Researcher: How does the starting design, a 90-residue minibinder, sit on the AraC effector-binding domain-containing protein from Prauserella muralis?

Target: MRYDVTLHNTPRRTALARRGKTWLETLDETIRTLTASLYPRAERHRLIPSGPPEVAYLSAFAPDVPLLIEARLPVAGAERLRPGHQAPLVTLPPRRCASTVHHGAYDGIGAAYRALEEWVVEHRQRPVGPPTETYLVGPGETDRVAEYRTEISIPVAG

Starting binder: GRDPIENLVYVAINNGFAVVNLVEMMIEKEGNKDKEYFEELEELREELKEIMRKAEDGEISPEEALDKVKEVKKRVSEVAKRFFKDLKKQ

Backbone model:
Amino acid sequence: MRYDVTLHNTPRRTALARRGKTWLETLDETIRTLTASLYPRAERHRLIPSGPPEVAYLSAFAPDVPLLIEARLPVAGAERLRPGHQAPLVTLPPRRCASTVHHGAYDGIGAAYRALEEWVVEHRQRPVGPPTETYLVGPGETDRVAEYRTEISIPVAG
Amino acid sequence: GRDPIENLVYVAINNGFAVVNLVEMMIEKEGNKDKEYFEELEELREELKEIMRKAEDGEISPEEALDKVKEVKKRVSEVAKRFFKDLKKQ
């Protein structure tokens, strides 16, 4: 499967966010738990999801140290919150990103990462932050893993 | 259609492949020259395919398949731990 890499600019976005630590063998469960937990929080604060959930990989792998990840749910309506609200909001700054979309089961997703990283080097782009996975179509949308669509993106300068 | 328990097996297998691919990528980025790590990862990939086949054929129950996938993911994680510990020794 060939991967098309695109450059694009993301706008400033507001998102609910939650960090978690995980081991590699439980990564999928942690991603599912963290991302699912953000939707009741959006409802509680009357925030409207404005895009698919994302996970950023904030730490590199190291033996005997869990991975640090951050789940994010872009939302609208944060400007209507009262001062002193307790919603766990973050601001996602505007960024220039290189990205590609992986279709289907995850058994080939490493190739998407490889294609993205090779493209970034070949086009003389400089990574400036952690990679992010955006679950465009995932288990919340379909029962069929063949229908999954996962965007992988890296913020770049250059 | 596939029943909900069997679909959980497909999802678990998919997640197993994701962990194998992630570890393979980590090892590749370090410039690994020892083929044994990649051969071990490929064996684990084949185990995932075999678990899926057996569950589809009814040779093992969905619950047994989920347990086997969990064990494969643990072994993949141990490959990563072993690689990075060996890297530090050099």

Modeller: Every structure and outcome here is computed, not measured. The binder's first helix runs past target L24, D28, Y106 and Y113. Its third helix meets target E25 and the loop from F61 to D64.

Researcher: Would taking V19I, in the first helix, improve our starting design?

Modeller: Yes, the prediction improves, and it becomes the current lead. Valine touches target L24; isoleucine keeps that contact and reaches target E25 too. The extra carbon probably fills spare room.

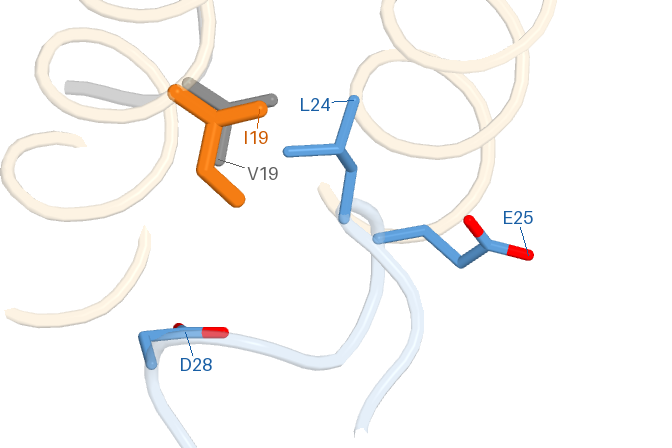
V19I beside target L24, E25 and D28, with the old side chain gray, the new one orange and target residues blue. Here and below, any dashes link polar atoms that lie close in one sampled model; only those that persist from model to model count as bonds in the text.

Researcher: Is F84W, in the third helix, an improvement in binding?

Modeller: No, it is a large predicted regression. Phenylalanine rests against target F61 and P63. With tryptophan the complex has no reliable placement, so there are no new contacts to interpret.

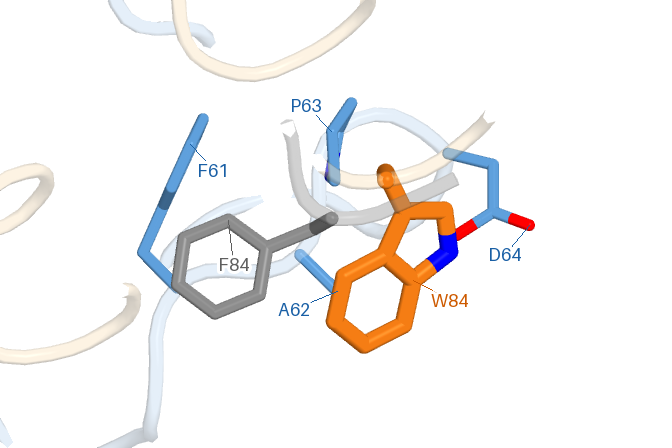
F84W with target F61, A62, P63 and D64.

Researcher: How does K81R, a turn earlier, alter recognition of the target?

Modeller: Predicted recognition is about unchanged, so lysine stays. Arginine trades contact with target P63 for a salt bridge to target E25, while binder R2 nears the like-charged target R144. Gains and losses may cancel.

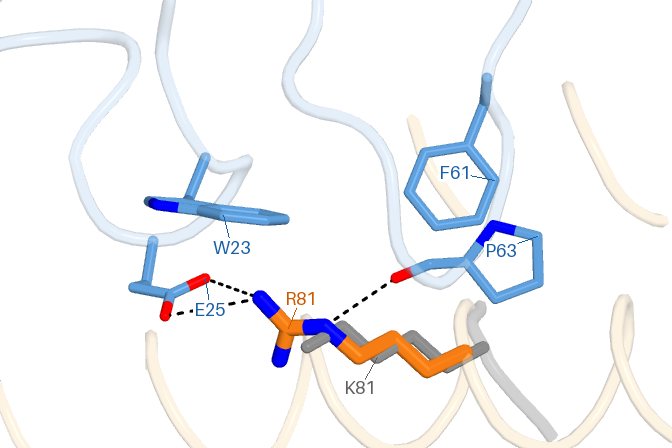
K81R with target W23, E25, F61 and P63.

Researcher: Does Y10E, in the first helix, hurt binding?

Modeller: No, it is predicted to help, and it joins V19I in the current lead. Tyrosine only grazes target V145, whereas glutamate settles against it. A slimmer, flexible side chain may fit this loop better.

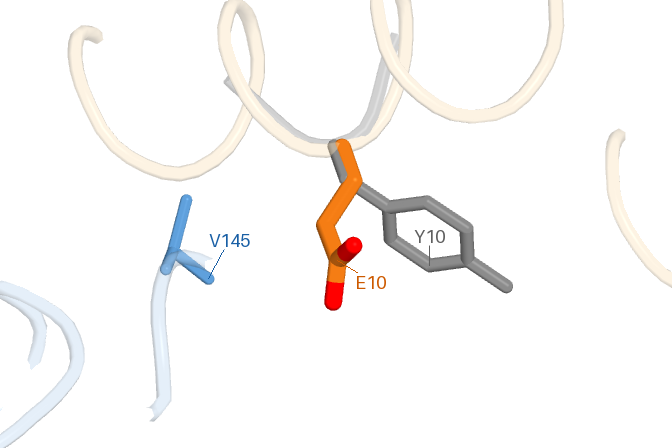
Y10E with target V145.

Researcher: Would replacing the current lead with its K81A variant improve things?

Modeller: No, the prediction shows a large setback. Lysine and alanine both just brush target F61 and P63, so the contacts don't explain it. Since arginine is tolerated, length or positive charge may matter.

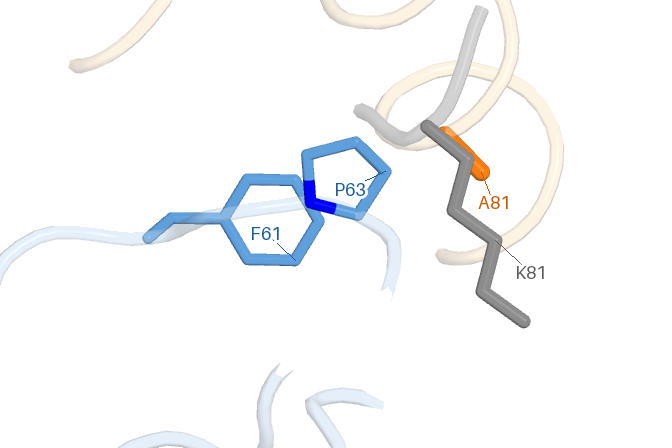
K81A with target F61 and P63.

Researcher: Is F84W an improvement when made on the current lead?

Modeller: Yes, this time predicted binding improves, and the swap is kept. Tryptophan leaves target F61 but covers A62, P63 and D64, hydrogen-bonding to D64 as phenylalanine's ring cannot. Binder R2 and E10 gain hydrogen bonds to the backbone of target D143 and V145, respectively, though binder I19 and S77 loosen from target E25, and binder K85 from target P63. Only Y10E separates this step from the earlier attempt, so the swap seems to depend on its background.

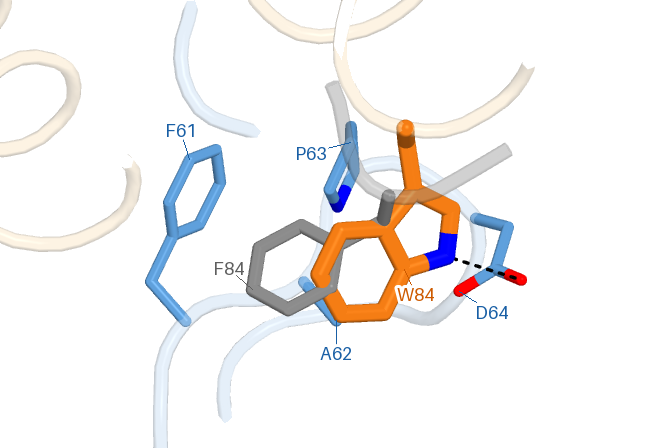
F84W with target F61, A62, P63 and D64.

Researcher: What does N21Q, midway along the first helix, do to recognition?

Modeller: It worsens sharply in the model. Asparagine hydrogen-bonds to the backbone of target Y106; the longer glutamine bonds to that of target I109 and G110 instead. Binder R2 and E10 also lose their new backbone bonds, suggesting the extra length shifts the helix.

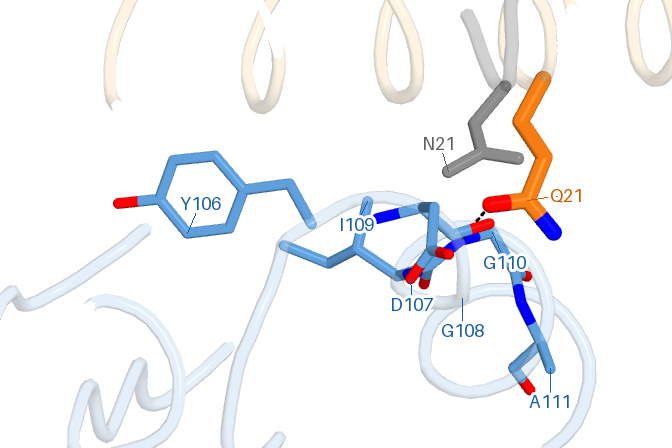
N21Q with target Y106, D107, G108, I109, G110 and A111.

Researcher: Does K49Y, in the second helix, hurt?

Modeller: Yes, predicted binding suffers. Lysine forms a salt bridge with target D107. Tyrosine touches and hydrogen-bonds to that aspartate but cannot balance its charge, a likely cost. Binder R2 also releases target D143.

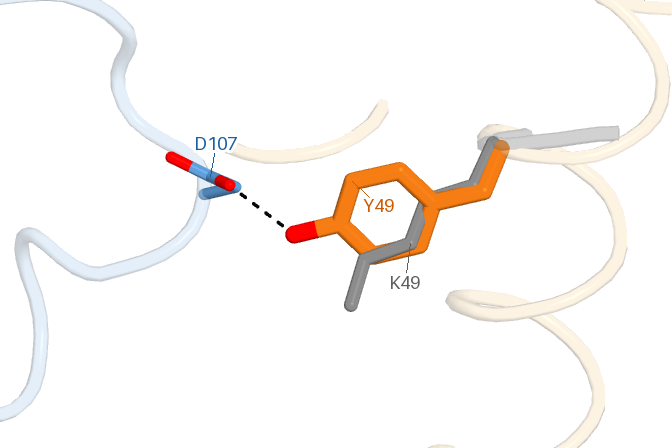
K49Y with target D107.

Researcher: With W84 in place, would K81R give us a better lead?

Modeller: No, it is a lateral change in the prediction, and lysine remains. Arginine again bridges to target E25, replacing a faint touch on target P63. An exposed salt bridge may gain little over contact with water.

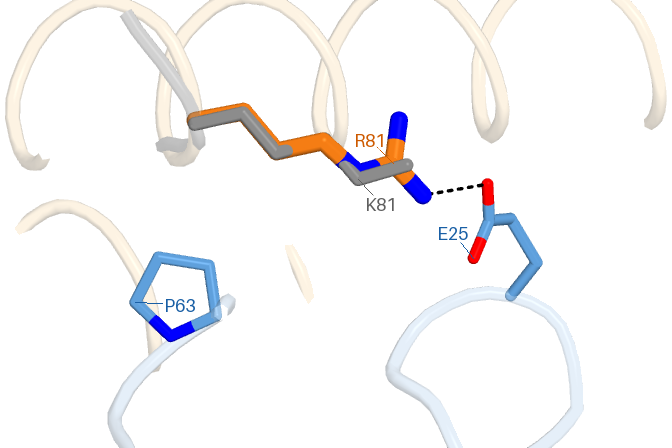
K81R with target E25 and P63.

Researcher: Does V76A, in the third helix, improve binding?

Modeller: No, the modelled regression is large. Valine skims target L24, and alanine has no consistent target contact. Binder R2 loses target D143, though other contacts appear. Valine may support the binder's own helix packing, but that is an inference.

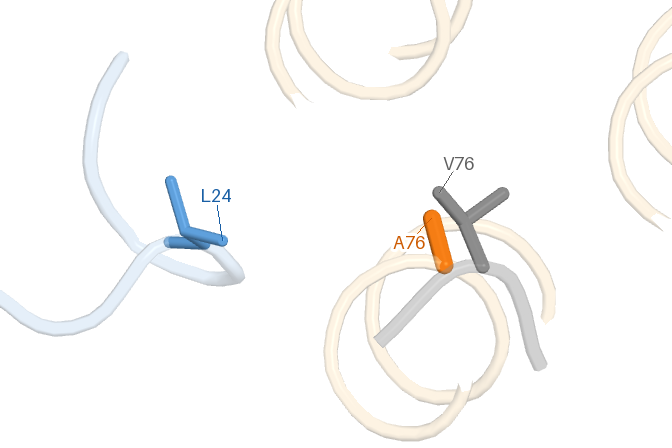
V76A with target L24.

Researcher: How does its neighbour, S77A, affect recognition?

Modeller: Predicted recognition is much worse. Serine lies against target E25; alanine touches both E25 and L24, while binder R2 loses target D143. The hydroxyl may suit the acidic E25, although it makes no steady hydrogen bond there in the current lead.

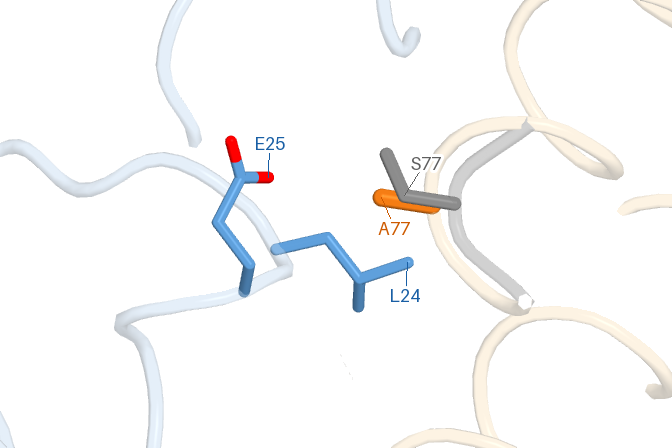
S77A with target L24 and E25.

Researcher: Does L22V, in the first helix, harm binding?

Modeller: Yes, it is predicted to. Both side chains meet target L24 and F61, but the shorter valine probably fills that hydrophobic patch less well. Binder R2 also loses a backbone hydrogen bond to target D143.

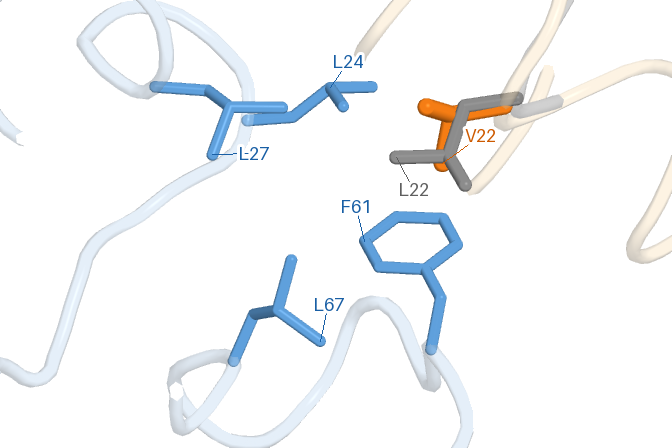
L22V with target L24, L27, F61 and L67.

Researcher: Would M25H, a turn further along, make a better lead?

Modeller: No, it is a large computed setback. Methionine lies against target Y113; histidine gives that up for a hydrogen bond to target E117, and binder R2 leaves target D143. A flexible, nonpolar chain seems to suit the tyrosine ring better.

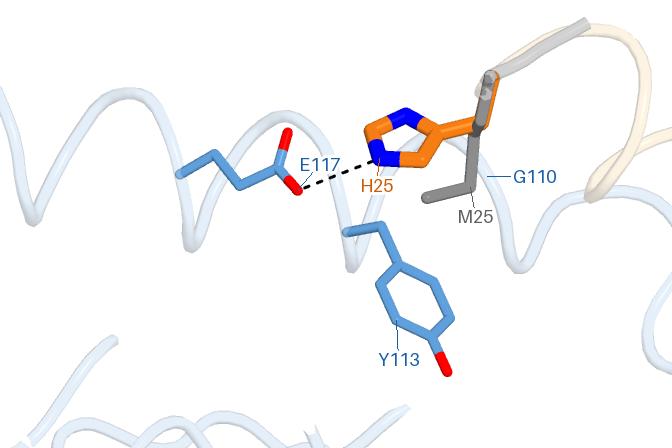
M25H with target G110, Y113 and E117.

Researcher: Back in the third helix, is W84N an improvement?

Modeller: No, predicted binding regresses heavily. Asparagine keeps the hydrogen bond to target D64 and the touch on P63, but loses tryptophan's close fit against A62 and D64. The hydrogen bond alone appears insufficient.

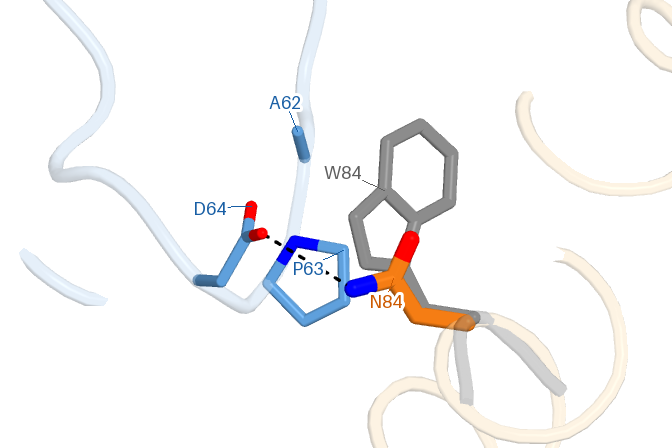
W84N with target A62, P63 and D64.

Researcher: And how does W84K change recognition?

Modeller: It worsens in the prediction. Lysine retains only target P63 and forms no salt bridge with D64. Binder L22 loses target F61, though binder K29 gains a bridge to target E117. Both replacements suggest this loop favors a broad ring.

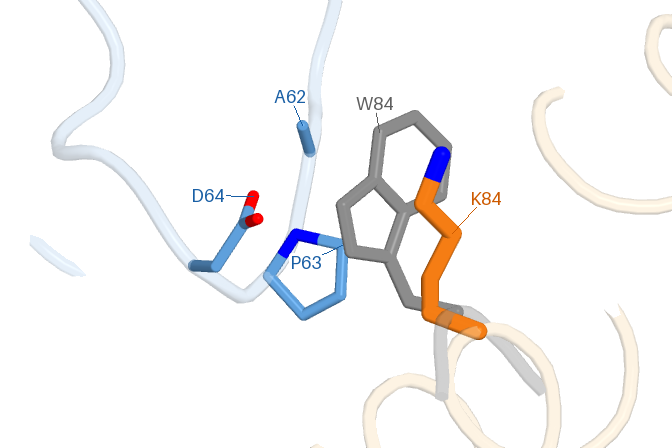
W84K with target A62, P63 and D64.

Researcher: Does V11W, early in the first helix, hurt binding?

Modeller: Yes, the model says it does. Valine lightly touches target V145 and Y148. Tryptophan lies against target D28 and R32 instead, and binder R2 loses target D143. Its bulk may displace this end of the binder.

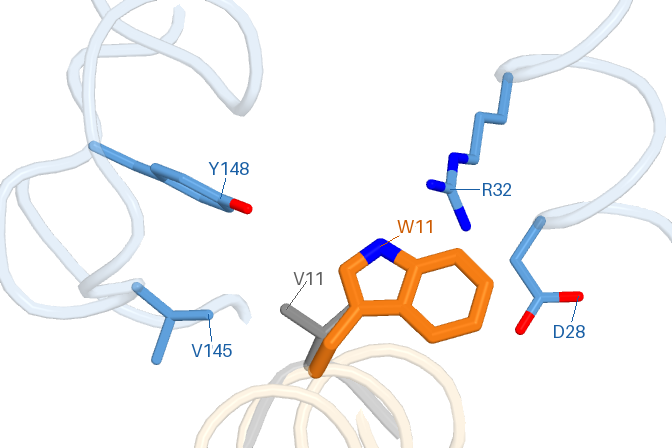
V11W with target D28, R32, V145 and Y148.

Researcher: Which design comes out best overall?

Modeller: The one carrying V19I, Y10E and F84W. It is predicted to bind far better than the start, with a confidently modelled interface.

Final binder: GRDPIENLVEVAINNGFAIVNLVEMMIEKEGNKDKEYFEELEELREELKEIMRKAEDGEISPEEALDKVKEVKKRVSEVAKRFWKDLKKQ

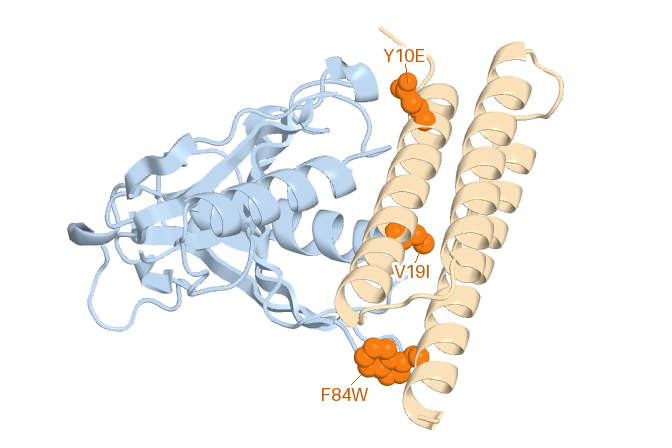
The whole final complex, with the target pale blue, the binder pale orange and side chains that differ from the start as orange spheres.

Researcher: So what does this target want from a binder?

Modeller: The predictions favor nonpolar side chains of sufficient reach in the first helix: I19 and L22 at target L24, and M25 at target Y113. Binder N21 suits the backbone of target Y106, and E10 suits target V145. With E10 present, W84 offers the target's A62 to D64 loop both a broad ring and a hydrogen bond.

They also favor positive charge at binder 49, facing target D107, lysine or arginine at 81, and keeping V76 and S77. Binder N14 at target Y106, N15 and K73 at target D28, and E28 at target R114 contribute contacts too, but no swap tests them.

The predictions argue against shrinking binder 22, 76, 81 or 84, lengthening 21, adding bulk at 11, or trading a nonpolar contact or salt bridge for a lone hydrogen bond. Many poorer variants also loosen binder R2 from target D143, so judge each swap across the whole interface.